# Minibinder design against the DUF739 family protein of Limosilactobacillus reuteri

Target sequence: MVDLIDYDYSKLKGRIAEKNYTMKSLAKAAAIGRTSLSMKLNNHTTAGFNQKEMQRIANVLDINLSDISDYFFVSPVQKNVQKR

Starting binder: MIRFLRKIRRKIRELRRIAREQGIDGIRIDALIFFDKNGKAYAVLDVIDKNGNVVMTARVKQQ

Co-folded model of the target and the binder:
Amino acid sequence: MVDLIDYDYSKLKGRIAEKNYTMKSLAKAAAIGRTSLSMKLNNHTTAGFNQKEMQRIANVLDINLSDISDYFFVSPVQKNVQKR
Amino acid sequence: MIRFLRKIRRKIRELRRIAREQGIDGIRIDALIFFDKNGKAYAVLDVIDKNGNVVMTARVKQQ
């Protein structure tokens, strides 16, 4: 409960736009439900992106394995600062 | 790497505790580990219920 995940997906959203995808077309290309994709990008799910979803999205967006952390492992700065 | 594996083991214990608290039984935890361009390790931990559904996901970073 305490460590349920909010992540900063700004860079991922930017990459989606850079590659000319919409939520609809990315969901289709990555074989992820459109609503599920939108909810996960907005941190509205407890499960977040699972392993297969991350890999499929990275493949569609031409994100190298060594760069996945820049897109999926960015904690919100606002939450960390407020804990201070 | 040894500290990272301890961090993963600690997170797995936490996920099992949370699953017990939520009444989720018969879970399996799968880990995917990868490395960034600086050699820093990252893991995604999927908690999978007896029906094969991923019910929780956690992320662990080396440092």

All structures here are modeled, and every effect on binding is a prediction rather than a measurement.

1. T57S/R59P ranks worse than the starting design, which remains the current lead. On the binder's third strand, T57 rests against target A47, while R59 contacts target Y7, M54 and F73 and hydrogen bonds to Y9 and the F72 backbone. The variant cannot be placed reliably. Proline lacks arginine's reach and tends to disrupt strands, making it the likelier cause, though the mutations are not separated.

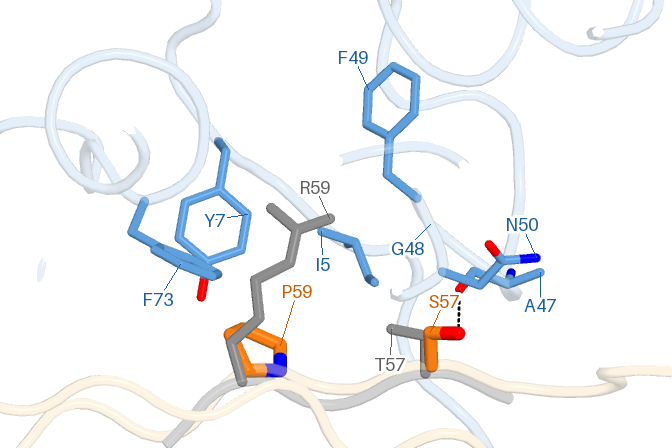
T57S/R59P near target Y7, A47 and F73, with old side chains gray, new ones orange and target residues blue. Here and below, any dashes link polar atoms that lie close in one sampled model; only those that persist from model to model count as bonds in the text.

2. A58R/R59H is computed to be favorable and becomes the current lead. In a shifted pose, binder H59 lies against target I5, Y7, G48 and F73, hydrogen bonding to Y7 and the F49 backbone. Binder R58 only grazes target T46 and A47. Elsewhere, binder F34 reaches target M54 and binder F35 gains a backbone hydrogen bond to target S69, while binder K37 loses its salt bridge to target D67. A compact polar ring seems to suit this partly aromatic site, but either mutation may contribute.

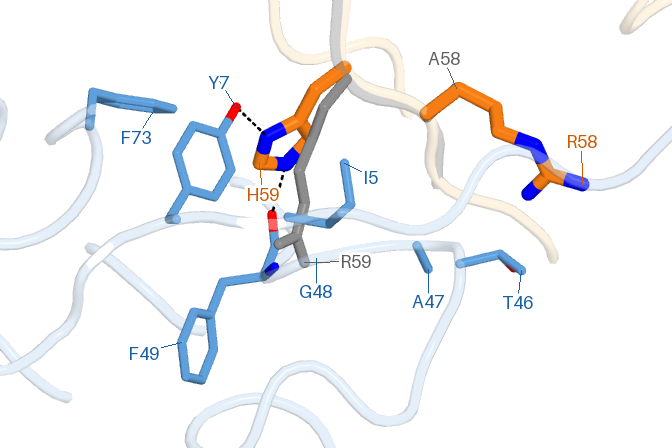
A58R/R59H near target Y7, T46, A47, F49 and F73, with the old binder laid onto the new pose.

3. L32I leaves predicted binding about the same and is not kept. Leucine and isoleucine at this first-strand position both lean on target Q51, which suggests that the contact is indifferent to where the aliphatic side chain branches.

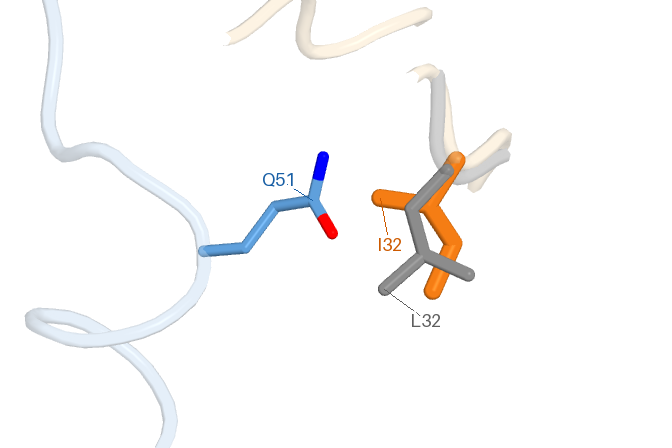
L32I beside target Q51.

4. With L32Q/H59K, predicted binding is far weaker, and the current lead stands. No dependable pose emerges, so the new contacts are unknown. Flexible, charged lysine may be unable to reproduce the ring packing and hydrogen bonds of binder H59 around target Y7 and F49. Giving up the leucine against target Q51 could also play a part.

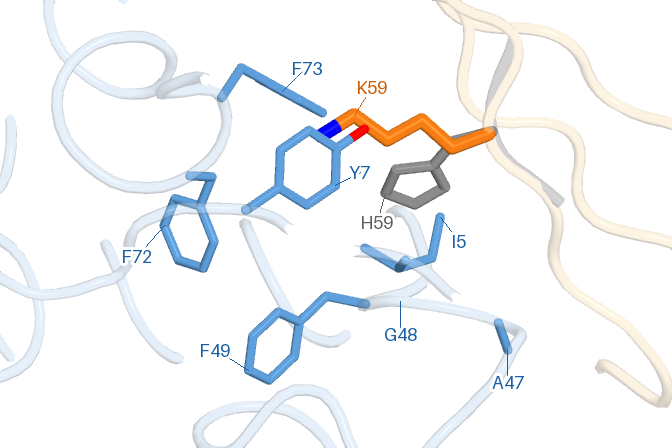
H59K near target Y7, F49 and F73, with the variant laid onto the earlier design's pose.

5. F35K/K37E ranks level with the current lead and is set aside. Binder residue 35, on the first strand, hydrogen bonds to target S69 through its backbone, and the bond survives the change of side chain. In the adjoining loop, binder K37 only brushes target D70 and E37 has no lasting contact, which may be why reversing the charge matters little.

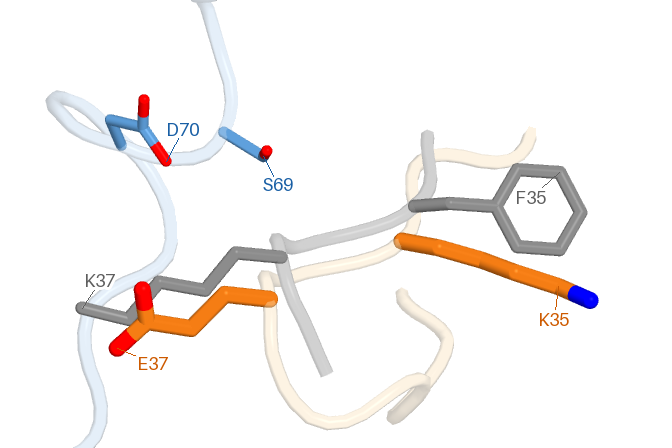
F35K/K37E beside target S69 and D70.

6. T57S alone is computed to be neutral and is not carried forward. Serine keeps threonine's contact with target N50, although binder H59 loses touch with target I5. The threonine methyl appears dispensable here. This adds to the suspicion of proline in step 1, though that step starts from a different pose.

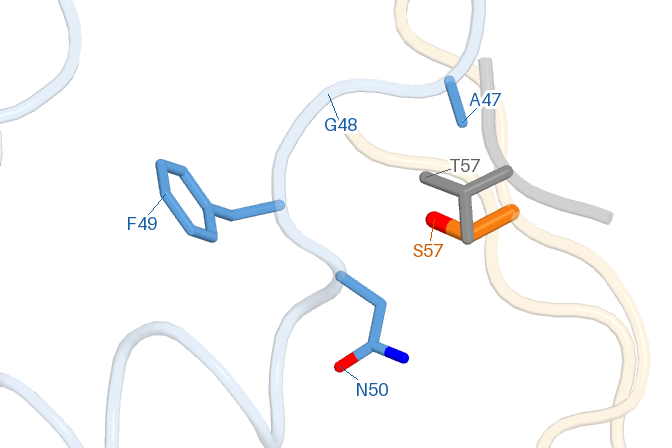
T57S near target A47, G48, F49 and N50.

7. F35H/H59N ranks far worse and is dropped. Binder N59 retains the hydrogen bond to target Y7 and contact with F73, but loses histidine's packing against target I5, Y7 and G48 and its bond to the F49 backbone. The pose shifts, and binder H35 merely skims target S66, without the backbone bond to S69. Asparagine seems to replace only part of what histidine does, but both positions lose interactions.

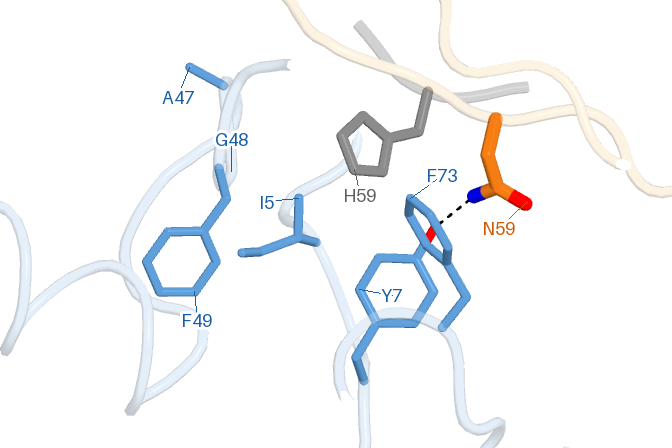
H59N among target I5, Y7, G48, F49 and F73.

8. N38F/D46N is computed to be strongly unfavorable, and neither mutation is kept. Binder N38 sits in a loop with no stable target contact, whereas second-strand D46 meets target N50 and Q51 and hydrogen bonds to the Q51 backbone. A carboxylate may accept that bond better than a neutral amide. However, the variant has no trustworthy pose, and an effect of phenylalanine on the loop cannot be excluded.

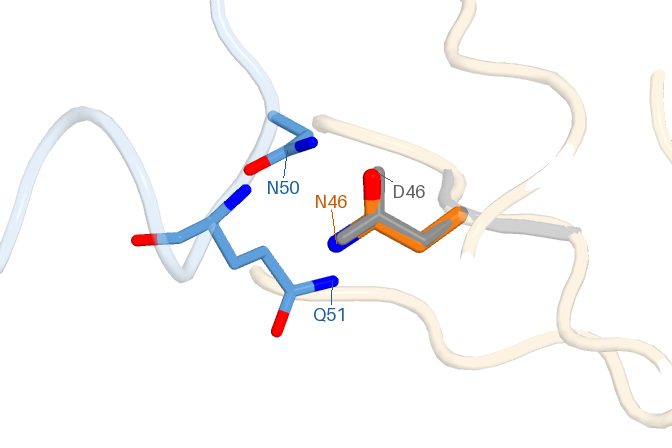
D46N beside target N50 and Q51, with the variant laid onto the earlier design's pose.

9. K40E makes no appreciable difference to predicted binding, so the lysine stays. Neither side chain at this second-strand position engages the target consistently, and the charge presumably has little to act on.

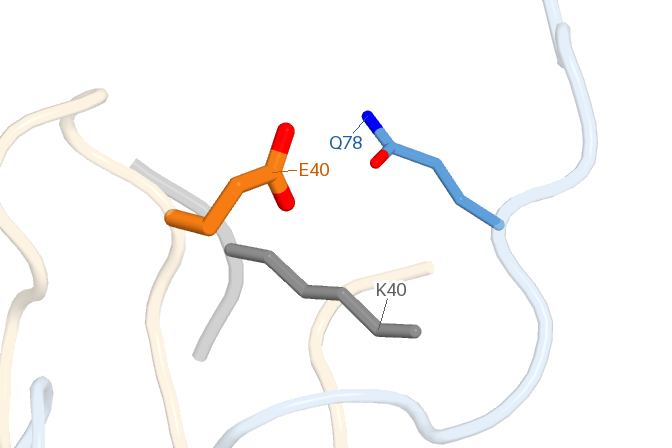
K40E with target Q78.

10. K11R/R58K ranks about the same, leaving the current lead in place. On the binder's helix, arginine preserves the salt bridge that K11 makes with target D3. Binder position 58 exchanges glancing contacts with target T46 and A47 for an equally faint one with V2. Both mutations conserve positive charge, consistent with the unchanged ranking.

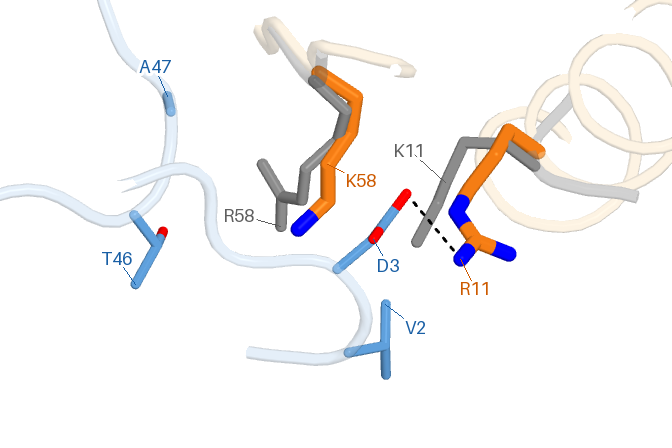
K11R/R58K near target V2, D3, T46 and A47.

11. Predicted binding is stronger with L32Y/F34Y, which becomes the current lead. Binder Y32 lies against target Q51, as leucine does. Binder Y34 keeps phenylalanine's contacts with target M54, I68 and F73 and adds a hydrogen bond to Q51, while binder D30 and V44 lose their backbone bonds to that glutamine. Tyrosine plausibly suits a hydrophobic patch with a polar rim, although the gain cannot be assigned to one mutation.

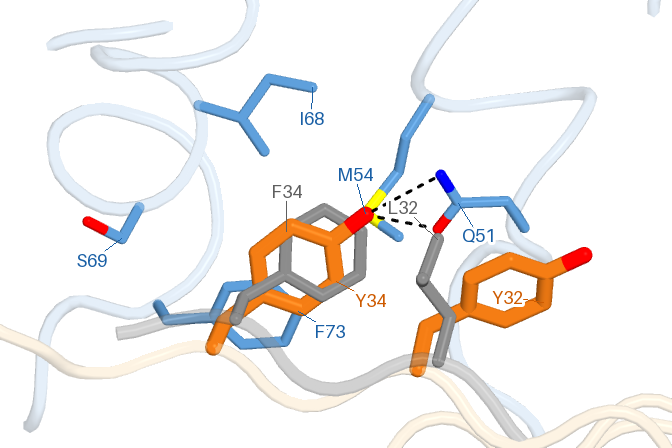
L32Y/F34Y near target Q51, M54, I68 and F73.

12. Y34W/R58S is computed to be unfavorable and is discarded. Binder W34 still hydrogen bonds to target Q51 and touches I68 and F73, but no longer meets M54. Binder S58 lacks arginine's marginal contacts, and binder H59 separates from target F73. The larger indole may fit the patch less well; in this pair, keeping a bond to Q51 is not enough.

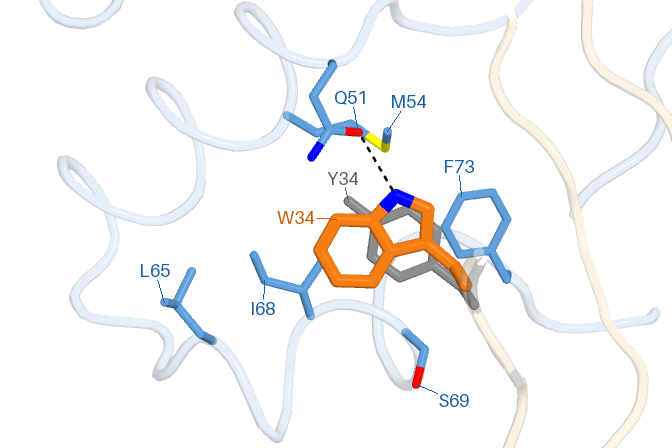
Y34W near target Q51, M54, I68 and F73.

13. D25S leaves the ranking essentially unchanged and is not adopted. This binder loop position has no persistent target contact as either aspartate or serine, so removing its charge has no evident bearing on the interface.

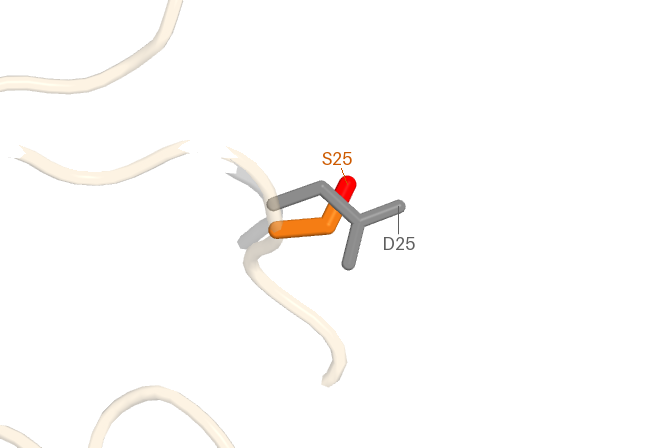
D25S, with no target residue close enough to be drawn.

14. K61A ranks better and is carried into the current lead. On the third strand, lysine's contact with target Y7 gives way to alanine's with target I5, and binder Y34 gains contact with target S69. As a lone mutation, it earns the credit. A small nonpolar side chain may let the strand settle near I5 without having to accommodate a long, charged one.

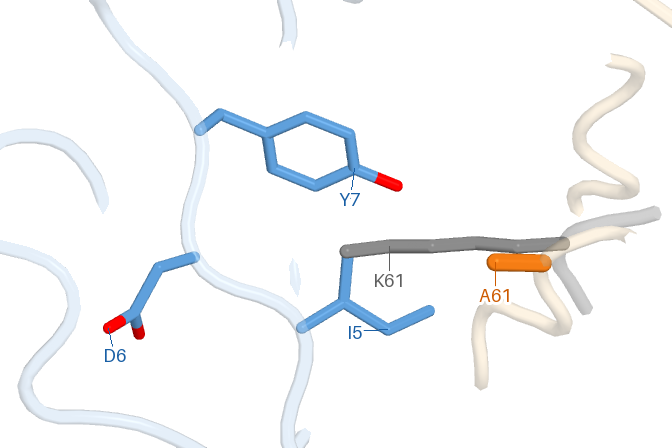
K61A beside target I5, D6 and Y7.

15. Y32S/A61I gives weaker predicted binding and is rejected. Binder S32 hydrogen bonds to target Q51, and the backbone bonds from binder D30 and V44 return, but binder Y34 loses its own bond to Q51 and its contact with target S69. Binder I61 touches target Y7 instead of I5, and binder H59 loses target F73. Extra bonds to Q51 apparently fail to compensate; either less bulk at 32 or more at 61 could be responsible.

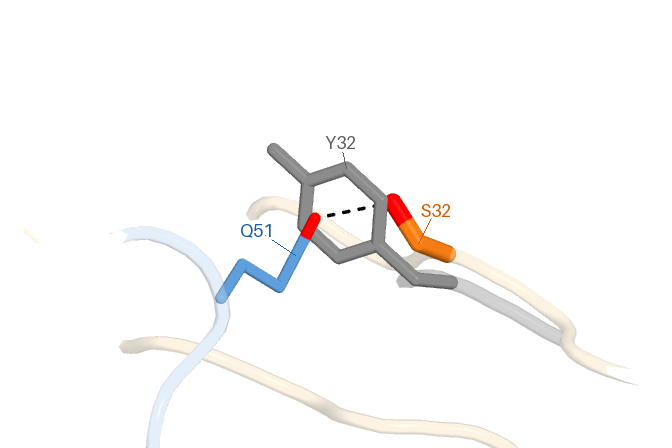
Y32S beside target Q51.

16. Y32L/Y34F, which reverses step 11, ranks far worse, so both tyrosines stay. Binder L32 still meets target Q51, and binder F34 still covers target M54, I68 and F73. Position 34 loses the hydrogen bond to target Q51 and the contact with S69. That points toward the Y34 hydroxyl, but only by inference, since the two positions again change together.

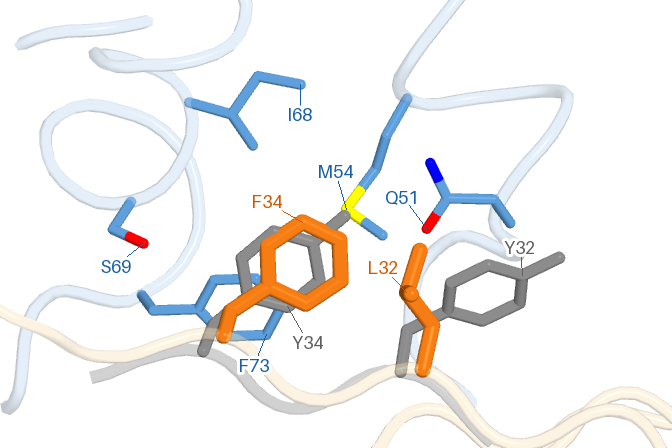
Y32L/Y34F near target Q51, M54, I68, S69 and F73.

17. For K11E/V44W, predicted binding is far weaker, and the current lead holds. Second-strand V44 touches target N50 and F73; tryptophan also reaches target Q51, M54, I68 and F72 and bonds to the F49 backbone. Yet the pose shifts, pulling binder Y34 off target S69 and F73 and breaking binder F35's backbone bond to S69. The indole may crowd its neighbors out of place. Binder E11 also loses lysine's light contact with target M1 and D3, and could repel the latter.

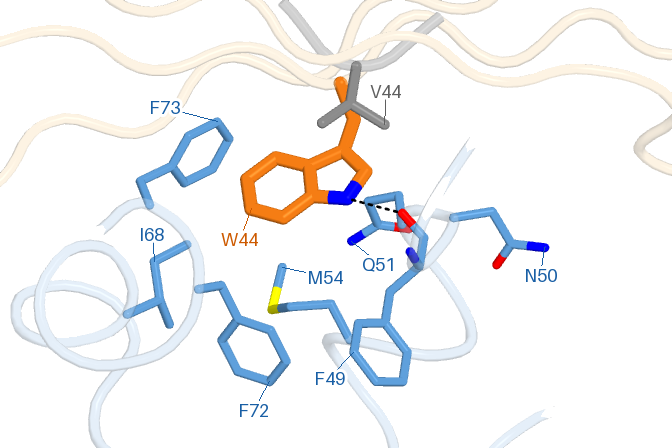
V44W among target F49, N50, Q51, M54, I68 and F73.

18. Y42F/V44L is computed to be unfavorable and is not retained. Second-strand Y42 sits against target Y7 and F73 and hydrogen bonds to S75. The variant adopts a different pose, with binder F42 at target S66 and I68 and binder L44 at target Q51, M54 and F73. Losing the hydroxyl may release an anchor, or the longer leucine may force the move.

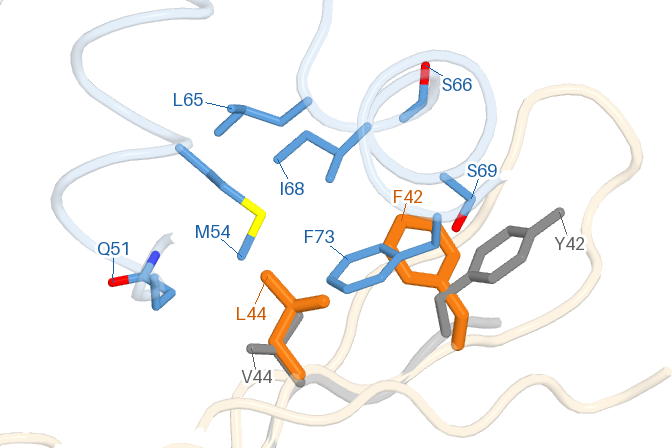
Y42F/V44L near target Q51, M54, S66, I68 and F73, with the old binder laid onto the new pose.

19. Y32H/H59M ranks far worse, and the current lead is unchanged. The binder sits differently, though its H32 still contacts target Q51. Binder M59 touches only target F73, lacking histidine's hydrogen bonds to target Y7 and the F49 backbone. Methionine probably supplies hydrophobic surface without the polar groups this site favors, though the change at 32 may add to the loss.

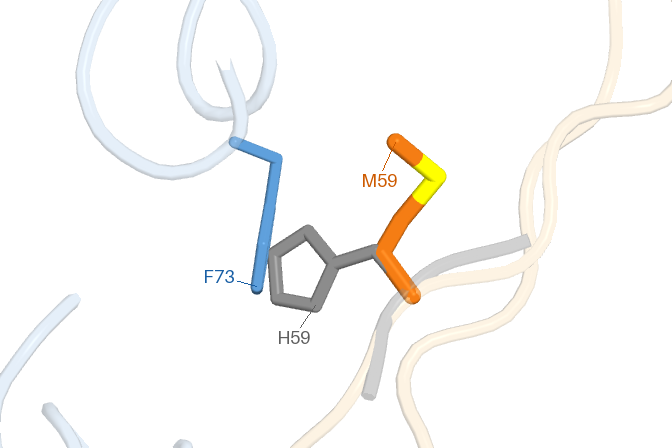
H59M beside target F73, with the old binder laid onto the new pose.

The best design overall comes from step 14. It carries L32Y/F34Y/A58R/R59H/K61A, ranks far better than the start and has a confidently predicted interface.

Final binder: MIRFLRKIRRKIRELRRIAREQGIDGIRIDAYIYFDKNGKAYAVLDVIDKNGNVVMTRHVAQQ

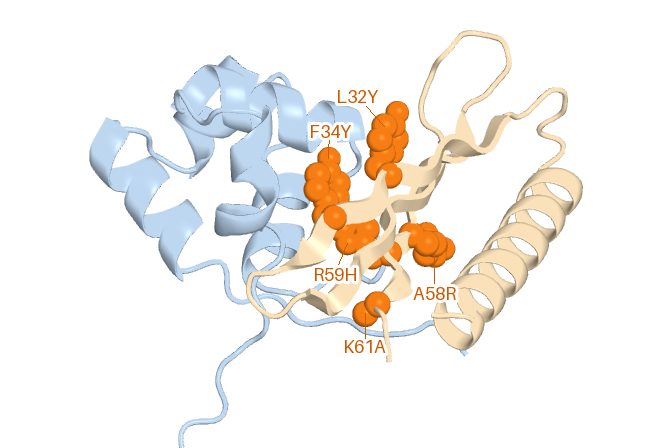
The final complex, with the target pale blue, the binder pale orange and side chains that differ from the start as orange spheres.

Against this target, the predictions favor a sheet that surrounds target F73 with rings able to hydrogen bond. Binder Y34 covers target M54, I68 and F73 while bonding to Q51, with binder Y32 alongside that glutamine. Binder Y42 spans target Y7 and F73 and bonds to S75, and binder H59 bonds to target Y7 and the F49 backbone. Around these, the models favor a compact valine at binder 44, an aspartate at 46 facing the target Q51 backbone, and a small alanine at 61. Binder 35 contributes through its backbone.

The changes to avoid, by prediction, are replacing binder H59, stripping the hydroxyl from Y34 or Y42, neutralizing D46, and adding bulk at 34, 44 or 61. These warnings rest on paired mutations, so each is an inference; among the gains, only K61A is isolated. Charge changes at binder 25, 37 and 40 and conservative swaps at 11, 57 and 58 leave predicted binding about the same.